# Side-chain swaps in a nanobody against a Paracoccaceae protein

The starting design is a 119-residue nanobody (VHH) modelled against a regulator of ribonuclease activity B domain-containing protein from Paracoccaceae. Its third binding loop, CDR3, runs along a target strand and pairs with it through backbone hydrogen bonds, while CDR2 and part of the framework rest against a helix.

Target sequence: MFGLFKKKTRANKNDAVRKALAGYGDDGTRPRHVIHFAYAKKGGQDAAAAEEIIRRYLAPDVLEPAEVGDGIRFEQNREVASAEFDAMTDGLERDLAEIGWEYDGWECAVETGEEE

Starting nanobody: QVQLQESGGGLVQPGGSLRLSCAASGFTFSDYWMSWVRQAPGEGREWVSTINKDGSTTYYADSVKGRFTIARDNVKNTLYLLMDSLKSDDTAVYYCARSEGLGTSGRYWGQGTQVTVSS

Computed backbone of the complex, before any changes:
């Protein structure tokens, strides 16, 4: 059962959110608006360096300074329940950490397939 | 200017209870979803719970479901987290965050409030 001791990995954090979505009939496979955040730690490289890393993993619809703190808000439209999504967030977390930034994660609304 | 101030943390024994509060100002509180996230020593941020604008729908991570209750008071512009049956794994700094959905928001603006569960 060693897999349970890894609940705090990026993929496990993604699973926590996906399980909550599933409780409302959303299996995470429909495209939806996804909002990501990353923040500079003390001694981190500038926002231009972080932006370069972000653009290696996705083509954000929006990329702008975070409203609070020294960070970046970036957005895309996609599914959140896929190996590709987990690989992207793993890569973001790893590569941003190398330049002194923290990938804080993502959020989205529930998407059941009903028209908005 | 957006401000969020967490309070109510402390030292508690396993099985104990705490009520966290988050006072919000500088934005229209009732226009936003609100979340709690936490950070344990040596760990990244972990999503805990989210509540929609009017409080009619609440969401919880499996690790806290059944033990924690998120609530909001849109008259007082205050977010709450009622924590019951606390265990050592709940030890962390707790932050409130303005959010736009479920998940880990990166939008925590206060110092957080320390919760320590120890015998």
């Amino acid at each position: 059962m060693f897999g349970l001791f890894k609940k705090k990995t990026r993929a496990n954090k993604n699973d926590a959110v996906r399980k909550a979505l599933a409780g409302y009939g959303d299996d995470g496979t429909r495209p939806r608006h996804v909002i990501h955040f990353a923040y500079a730690k003390k001694g981190g490289q500038d926002a231009a360096a972080a932006e370069e890393i972000i653009r290696r993993y996705l083509a954000p619809d929006v990329l702008e300074p975070a409203e609070v703190g020294d960070g970046i808000r970036f957005e895309q439209n996609r599914e959140v329940a896929s190996a590709e999504f987990d690989a992207m967030t793993d890569g973001l977390e790893r590569d941003l950490a190398e330049i002194g930034w923290e990938y804080d994660g993502w959020e989205c609304a529930v998407e059941t397939g009903e028209e908005e | 200017q957006v401000q969020l101030q967490e309070s109510g943390g402390g030292l508690v024994q396993p099985g104990g209870s705490l009520r966290l509060s988050c006072a919000a100002s500088g934005f229209t509180f009732s226009d936003y979803w609100m979340s709690w996230v936490r950070q344990a020593p040596g760990e990244g941020r972990e999503w805990v719970s989210t509540i929609n604008k009017d409080g009619s729908t609440t969401y919880y991570a499996d690790s806290v479901k059944g033990r924690f209750t998120i609530a909001r008071d849109n008259v007082k512009n205050t977010l709450y987290l009622l924590m019951d049956s606390l265990k050592s794994d709940d030890t962390a700094v707790y932050y409130c965050a303005r959010s736009e959905g479920l998940g880990t928001s990166g939008r925590y603006w206060g110092q957080g409030t320390q919760v320590t569960v120890s015998s």

Residues are numbered sequentially along each chain, not by an antibody scheme. All structures and binding outcomes here come from computation, and none has been measured. Each trial alters the best nanobody so far, called the template, and is compared with it.

## Trial 1: Arg98 to Asp and Ser99 to His

In CDR3, Arg98 forms a salt bridge with target Glu67, and Ser99 grazes target Glu107. Swapping them for Asp and His is predicted to be strongly deleterious, and no reliable pose emerges. An acid facing Glu67 could turn attraction into repulsion, although the two swaps cannot be judged separately.

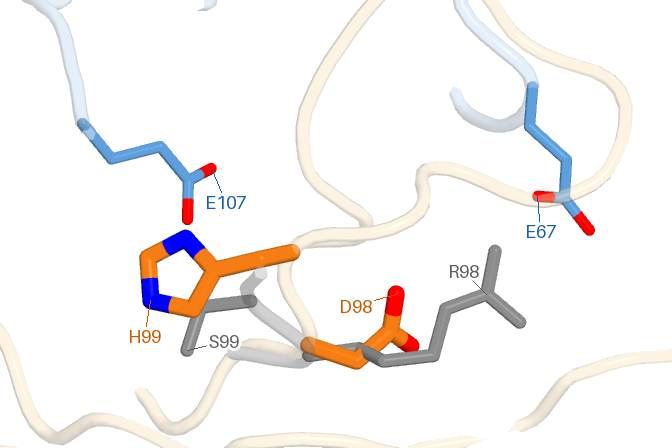
Arg98 to Asp and Ser99 to His, laid onto the template's pose near target Glu67 and Glu107, with old side chains gray, new ones orange and target residues blue. In every panel, a dashed line is a polar contact in that particular model; the description keeps to bonds found in a majority of the models.

## Trial 2: Glu100 to Pro

Glu100 of CDR3 lies against target Ile35, pairs with target Arg73 and hydrogen-bonds through its backbone to target Glu107. With proline, predicted binding is much weaker. The variant cannot be placed with confidence, but proline lacks an amide hydrogen and restricts the backbone, so it may disrupt the bond to Glu107.

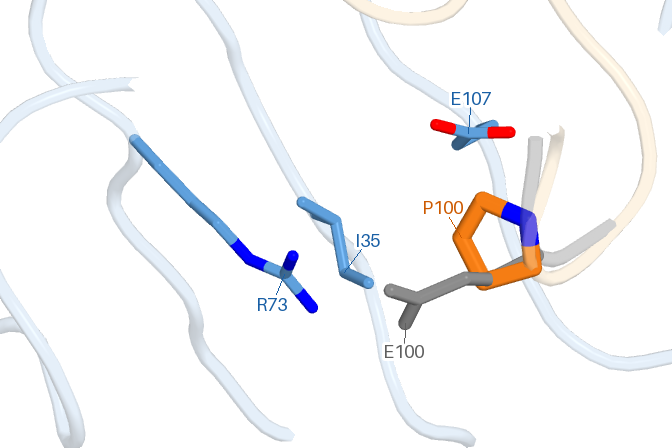
Glu100 to Pro, with target Ile35, Arg73 and Glu107.

## Trial 3: Gly101 to Arg

The backbone of Gly101, next along the loop, also bonds to target Glu107. Arginine here comes out behind in the prediction. Its pose is uncertain, so contacts offer no explanation; a long, charged side chain may be poorly accommodated.

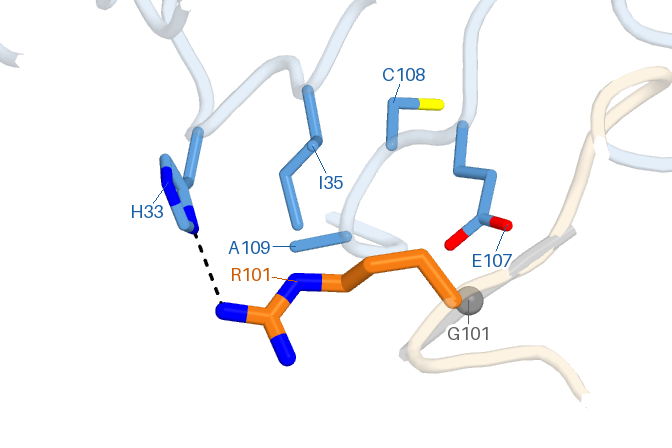
Gly101 to Arg, among target His33, Ile35, Glu107, Cys108 and Ala109.

## Trial 4: Leu102 to Trp and Gly103 to Lys

Leu102 of CDR3 touches the target's Ala20 and Leu21 and pairs backbones with its Cys108, while Gly103 skims target Val17, Trp106 and Glu107. The double swap is predicted to be very harmful and leaves no dependable pose. Either larger side chain could crowd the space between helix and strand.

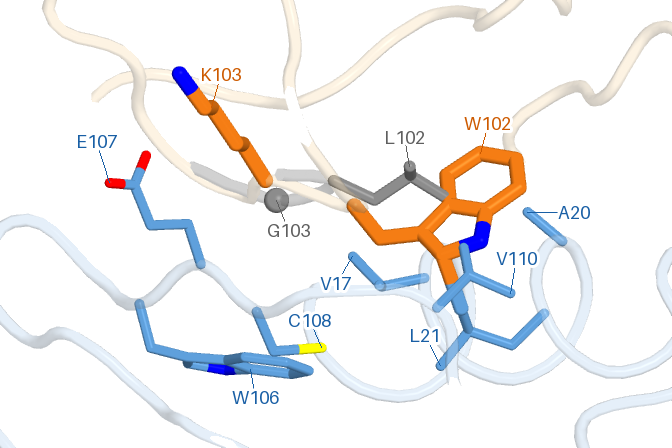
Leu102 to Trp and Gly103 to Lys, near target Val17, Ala20, Leu21, Trp106 and Cys108.

## Trial 5: Trp33 to Tyr and Thr57 to Ile

Trp33 in CDR1 has no consistent contact with the target, and Thr57 in CDR2 rests on target Tyr24. Together the swaps are predicted to be neutral and are not kept. Ile57 still meets Tyr24, and framework Arg45 gains a salt bridge to target Asp104 with no evident net benefit.

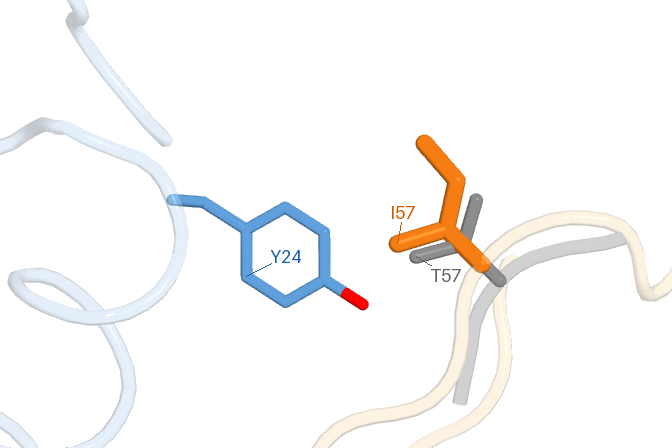
Thr57 to Ile, beside target Tyr24.

## Trial 6: Tyr59 to Arg and Gly103 to Ser

Tyr59 in CDR2 leans on target Tyr24 and Val110, and Gly103 in CDR3 lightly touches the helix and strand. This variant falls far behind in the prediction, with no trustworthy pose. A charge may suit the greasy patch less well than a ring, or serine may crowd the strand; either could be responsible.

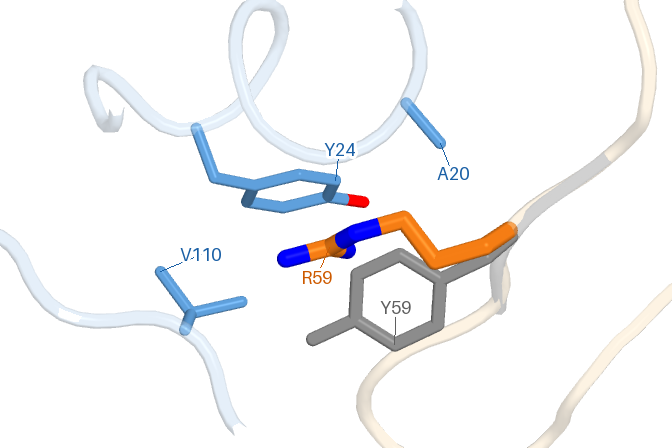
Tyr59 to Arg, laid onto the template's pose near target Ala20, Tyr24 and Val110.

## Trial 7: Leu102 to Val

The nanobody's Leu102, which contacts target Ala20 and Leu21, is shortened by one carbon. The swap is predicted to be strongly beneficial, and the variant becomes the template. Val102 gives up Ala20 but keeps Leu21 and the backbone bond to target Cys108. Valine favors extended strands and probably fits more easily beneath the helix. Framework Arg45 also gains a salt bridge to target Asp104, but that accompanies the neutral outcome of trial 5 too.

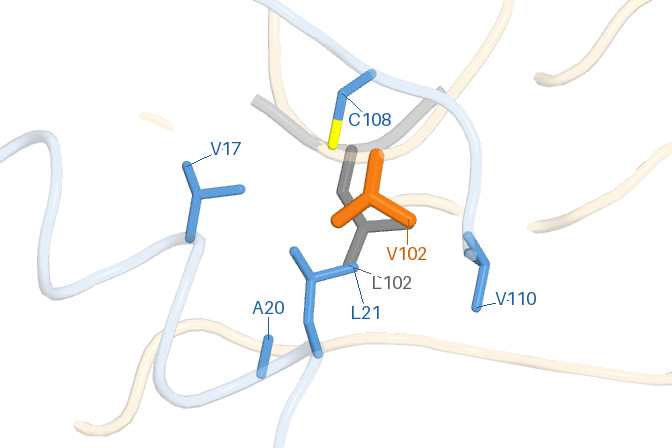
Leu102 to Val, among target Val17, Ala20, Leu21, Cys108 and Val110.

## Trial 8: Ser105 to Asp

Ser105 of CDR3 nestles among target His36, Phe37, Gly105 and Trp106, hydrogen-bonding to the target's Glu107 and Ile35 backbone. Aspartate makes predicted binding far weaker. Both hydrogen bonds disappear, and the new carboxylate sits close to Glu107, which probably repels it. The nanobody's Trp47, Thr57 and Tyr59 also lose contacts with the helix.

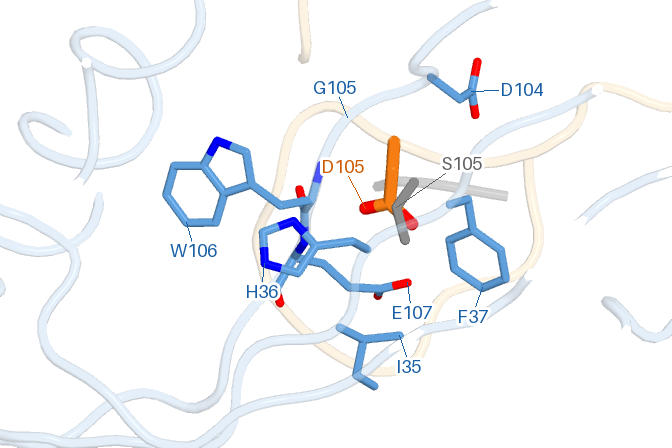
Ser105 to Asp, near target Ile35, His36, Phe37, Trp106 and Glu107.

## Trial 9: Val102 to Phe

The template's Val102 touches target Leu21 and pairs with the backbone of target Cys108. Phenylalanine is predicted to be highly deleterious. It keeps both interactions and reaches target Ala20, Tyr24 and Val110, and some contacts form elsewhere. However, framework Trp47 leaves target Ala16 and Val17, and framework Glu46 loses its salt bridge to target Lys8. The ring seems to pry the framework away from the helix.

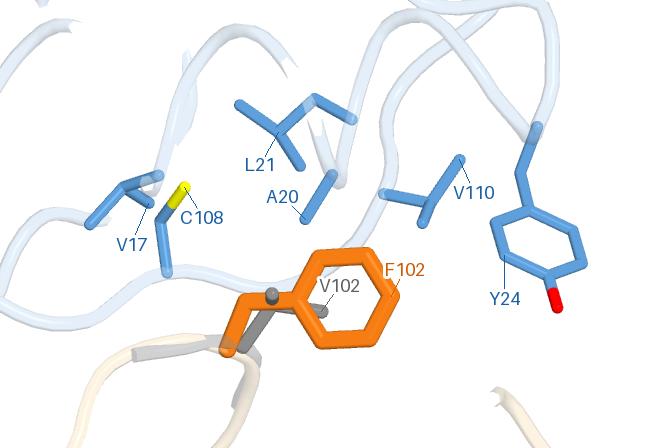
Val102 to Phe, among target Ala20, Leu21, Tyr24, Cys108 and Val110.

## Trial 10: Thr57 to Glu

Thr57 of CDR2 lies against target Tyr24. Glutamate comes out ahead in the prediction and joins Val102 in the template. It touches the same tyrosine and forms no salt bridge, while the nanobody's Thr104 picks up a contact with target Gly105. These small differences do not clearly explain the gain.

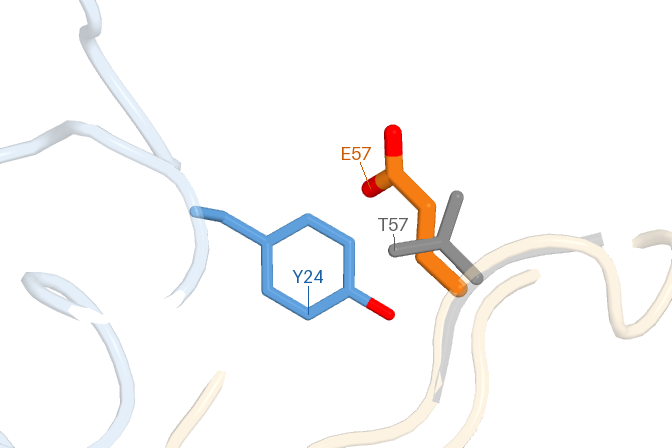
Thr57 to Glu, beside target Tyr24.

## Trial 11: Gly106 to Met

In the template, Gly106 of CDR3 only brushes target Phe37 and Tyr39. Methionine is predicted to be very harmful. It lies against target Asp104 and makes backbone hydrogen bonds to that residue and Tyr39, but the nanobody's Arg107 loses its own bond to Tyr39, among other shifts. The loop may need glycine's flexibility or small size here.

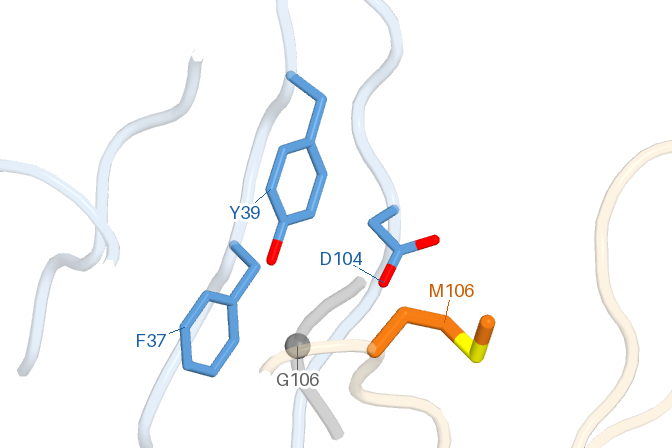
Gly106 to Met, with target Phe37, Tyr39 and Asp104.

## Trial 12: Gly101 to Tyr and Ser105 to Pro

In CDR3, Gly101 now makes only glancing contact with target Glu107 and Cys108, and Ser105 hydrogen-bonds to the same glutamate. The pair of swaps is predicted to be helpful, and both are carried forward. Tyr101 spreads over target His33, Ile35, Glu107, Cys108 and Ala109, hydrogen-bonding to His33 and, through its backbone, to Glu107. Pro105 just grazes target Phe37 and Glu107, and the nanobody's Tyr108 gains a hydrogen bond to target Glu67. The ring may cover unused surface and proline may stiffen the loop, but neither swap is tested alone.

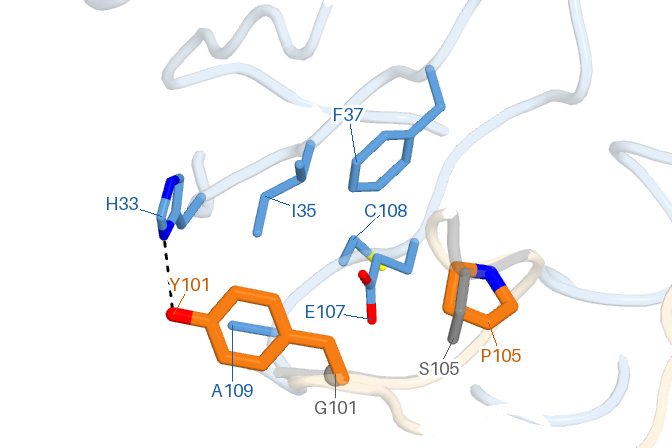
Gly101 to Tyr and Ser105 to Pro, with target His33, Ile35, Phe37, Glu107, Cys108 and Ala109.

## Trial 13: Thr104 to His

Thr104 of CDR3 contacts target Asp104 and pairs backbones with target Trp106. Histidine is predicted to be harmless but no better, so the template stands. It retains both interactions and also touches target Gly105, suggesting that the backbone matters more here than the side chain.

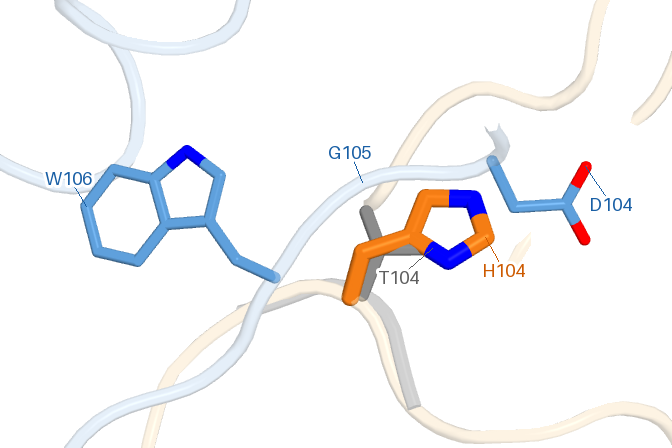
Thr104 to His, with target Asp104, Gly105 and Trp106.

## Trial 14: Glu100 to Gln

This swap removes the charge from the nanobody's Glu100, the salt-bridge partner of target Arg73. Predicted binding is about the same, and glutamate stays. Gln100 hydrogen-bonds to Arg73 and preserves the contacts with target Ile35 and Glu107, so the charge appears dispensable.

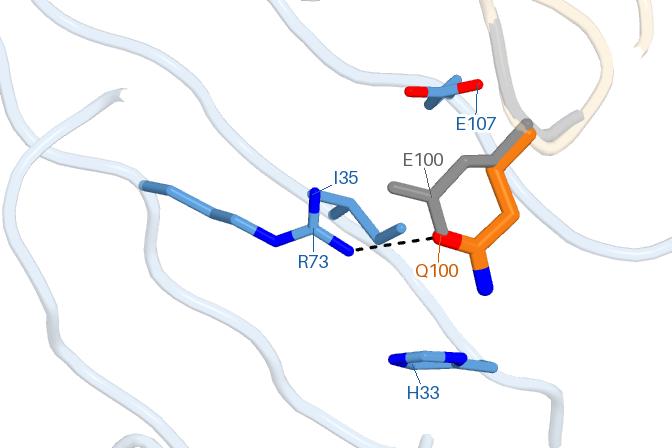
Glu100 to Gln, near target His33, Ile35, Arg73 and Glu107.

## Trial 15: Pro105 to Phe

The template's Pro105 sits lightly against target Phe37 and Glu107. Phenylalanine comes out far behind in the prediction. It presses on Glu107, and the nanobody's Thr104 loses contact with target Asp104. The site is probably too tight for an aromatic ring.

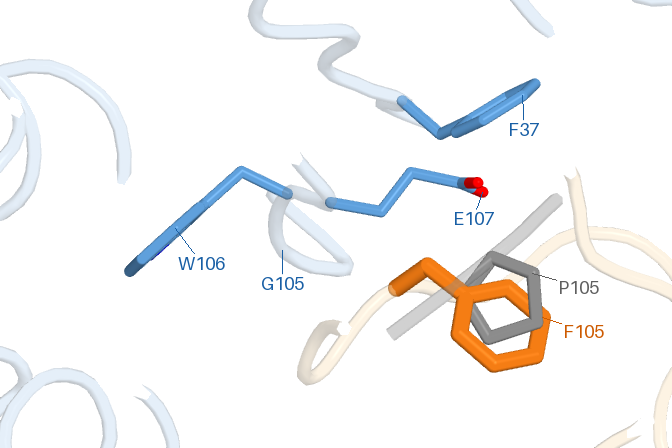
Pro105 to Phe, with target Phe37, Gly105, Trp106 and Glu107.

## Trial 16: Thr104 to Val

The nanobody's Thr104, beside target Asp104 and Trp106, trades its hydroxyl for a methyl group. The swap is predicted to be neutral and is not adopted. Valine keeps the same packing and backbone bond, implying that the hydroxyl adds little.

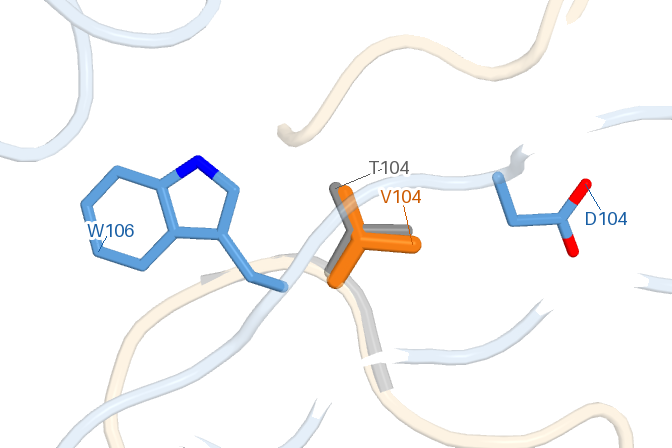
Thr104 to Val, beside target Asp104 and Trp106.

## Trial 17: Thr104 to Ile

Isoleucine puts a larger nonpolar group where the nanobody's Thr104 meets target Asp104. It comes out level in the prediction, and threonine remains. Like histidine, it touches target Asp104 and Gly105 and holds the backbone bond to target Trp106, the likely reason for this position's tolerance.

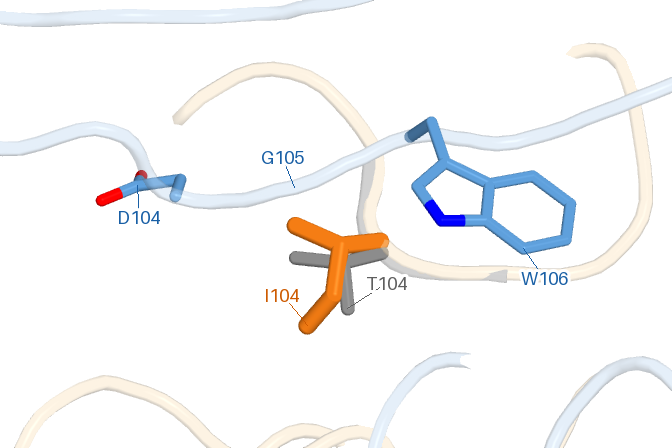
Thr104 to Ile, with target Asp104, Gly105 and Trp106.

## Trial 18: Glu100 to Tyr

An aromatic residue replaces the nanobody's Glu100, which engages target Ile35, Arg73 and Glu107. Predicted binding is essentially unchanged, and the template is retained. Tyr100 lies against these same residues, hydrogen-bonds to Arg73 and keeps the backbone bond to Glu107. Glutamate, glutamine and tyrosine all allow that bond, which may be what separates them from proline.

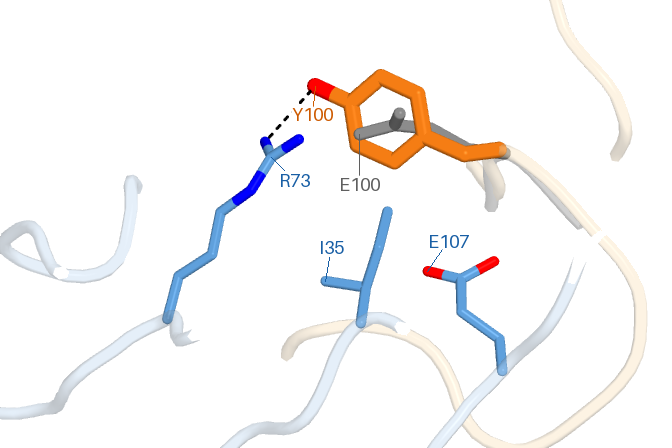
Glu100 to Tyr, with target Ile35, Arg73 and Glu107.

## The final design

The best design is the template from trial 12, carrying Thr57 to Glu, Gly101 to Tyr, Leu102 to Val and Ser105 to Pro. Its predicted binding is much stronger than that of the starting design, and its interface is modelled with confidence.

Final nanobody: QVQLQESGGGLVQPGGSLRLSCAASGFTFSDYWMSWVRQAPGEGREWVSTINKDGSETYYADSVKGRFTIARDNVKNTLYLLMDSLKSDDTAVYYCARSEYVGTPGRYWGQGTQVTVSS

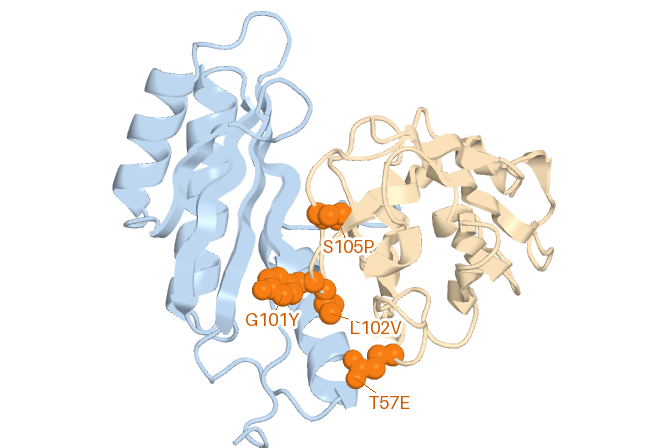
The final complex, with the target pale blue, the nanobody pale orange and the side chains that differ from the start as orange spheres.

## What this target wants from a binder

The predictions favor a CDR3 that pairs with the target strand, with binder positions 102 and 104 bonding to the backbones of target Cys108 and Trp106, and the backbone at 100 and 101 bonding to target Glu107. Binder position 102 does best with compact, nonpolar valine. Position 104 accepts Thr, His, Val or Ile, and position 100 accepts Glu, Gln or Tyr, each able to bond with target Arg73. Tyrosine at 101 and proline at 105 are favored as a pair.

Along the helix, the binder's Trp47 and Tyr59 supply aromatic packing, and its Glu57 is preferred to threonine beside target Tyr24. Salt bridges surround this core, linking binder Glu46 and Asp62 to target Lys8 and Lys19, binder Arg98 to target Glu67, and binder Arg45 and Arg107 to the acidic patch of target Glu102 and Asp104. Their individual value is untested.

In the binder, the predictions disfavor proline at 100, arginine at 101, phenylalanine at 102 or 105, aspartate at 105 and methionine in place of Gly106. Added bulk tends to fare poorly when it displaces neighboring contacts, even if it makes new ones of its own.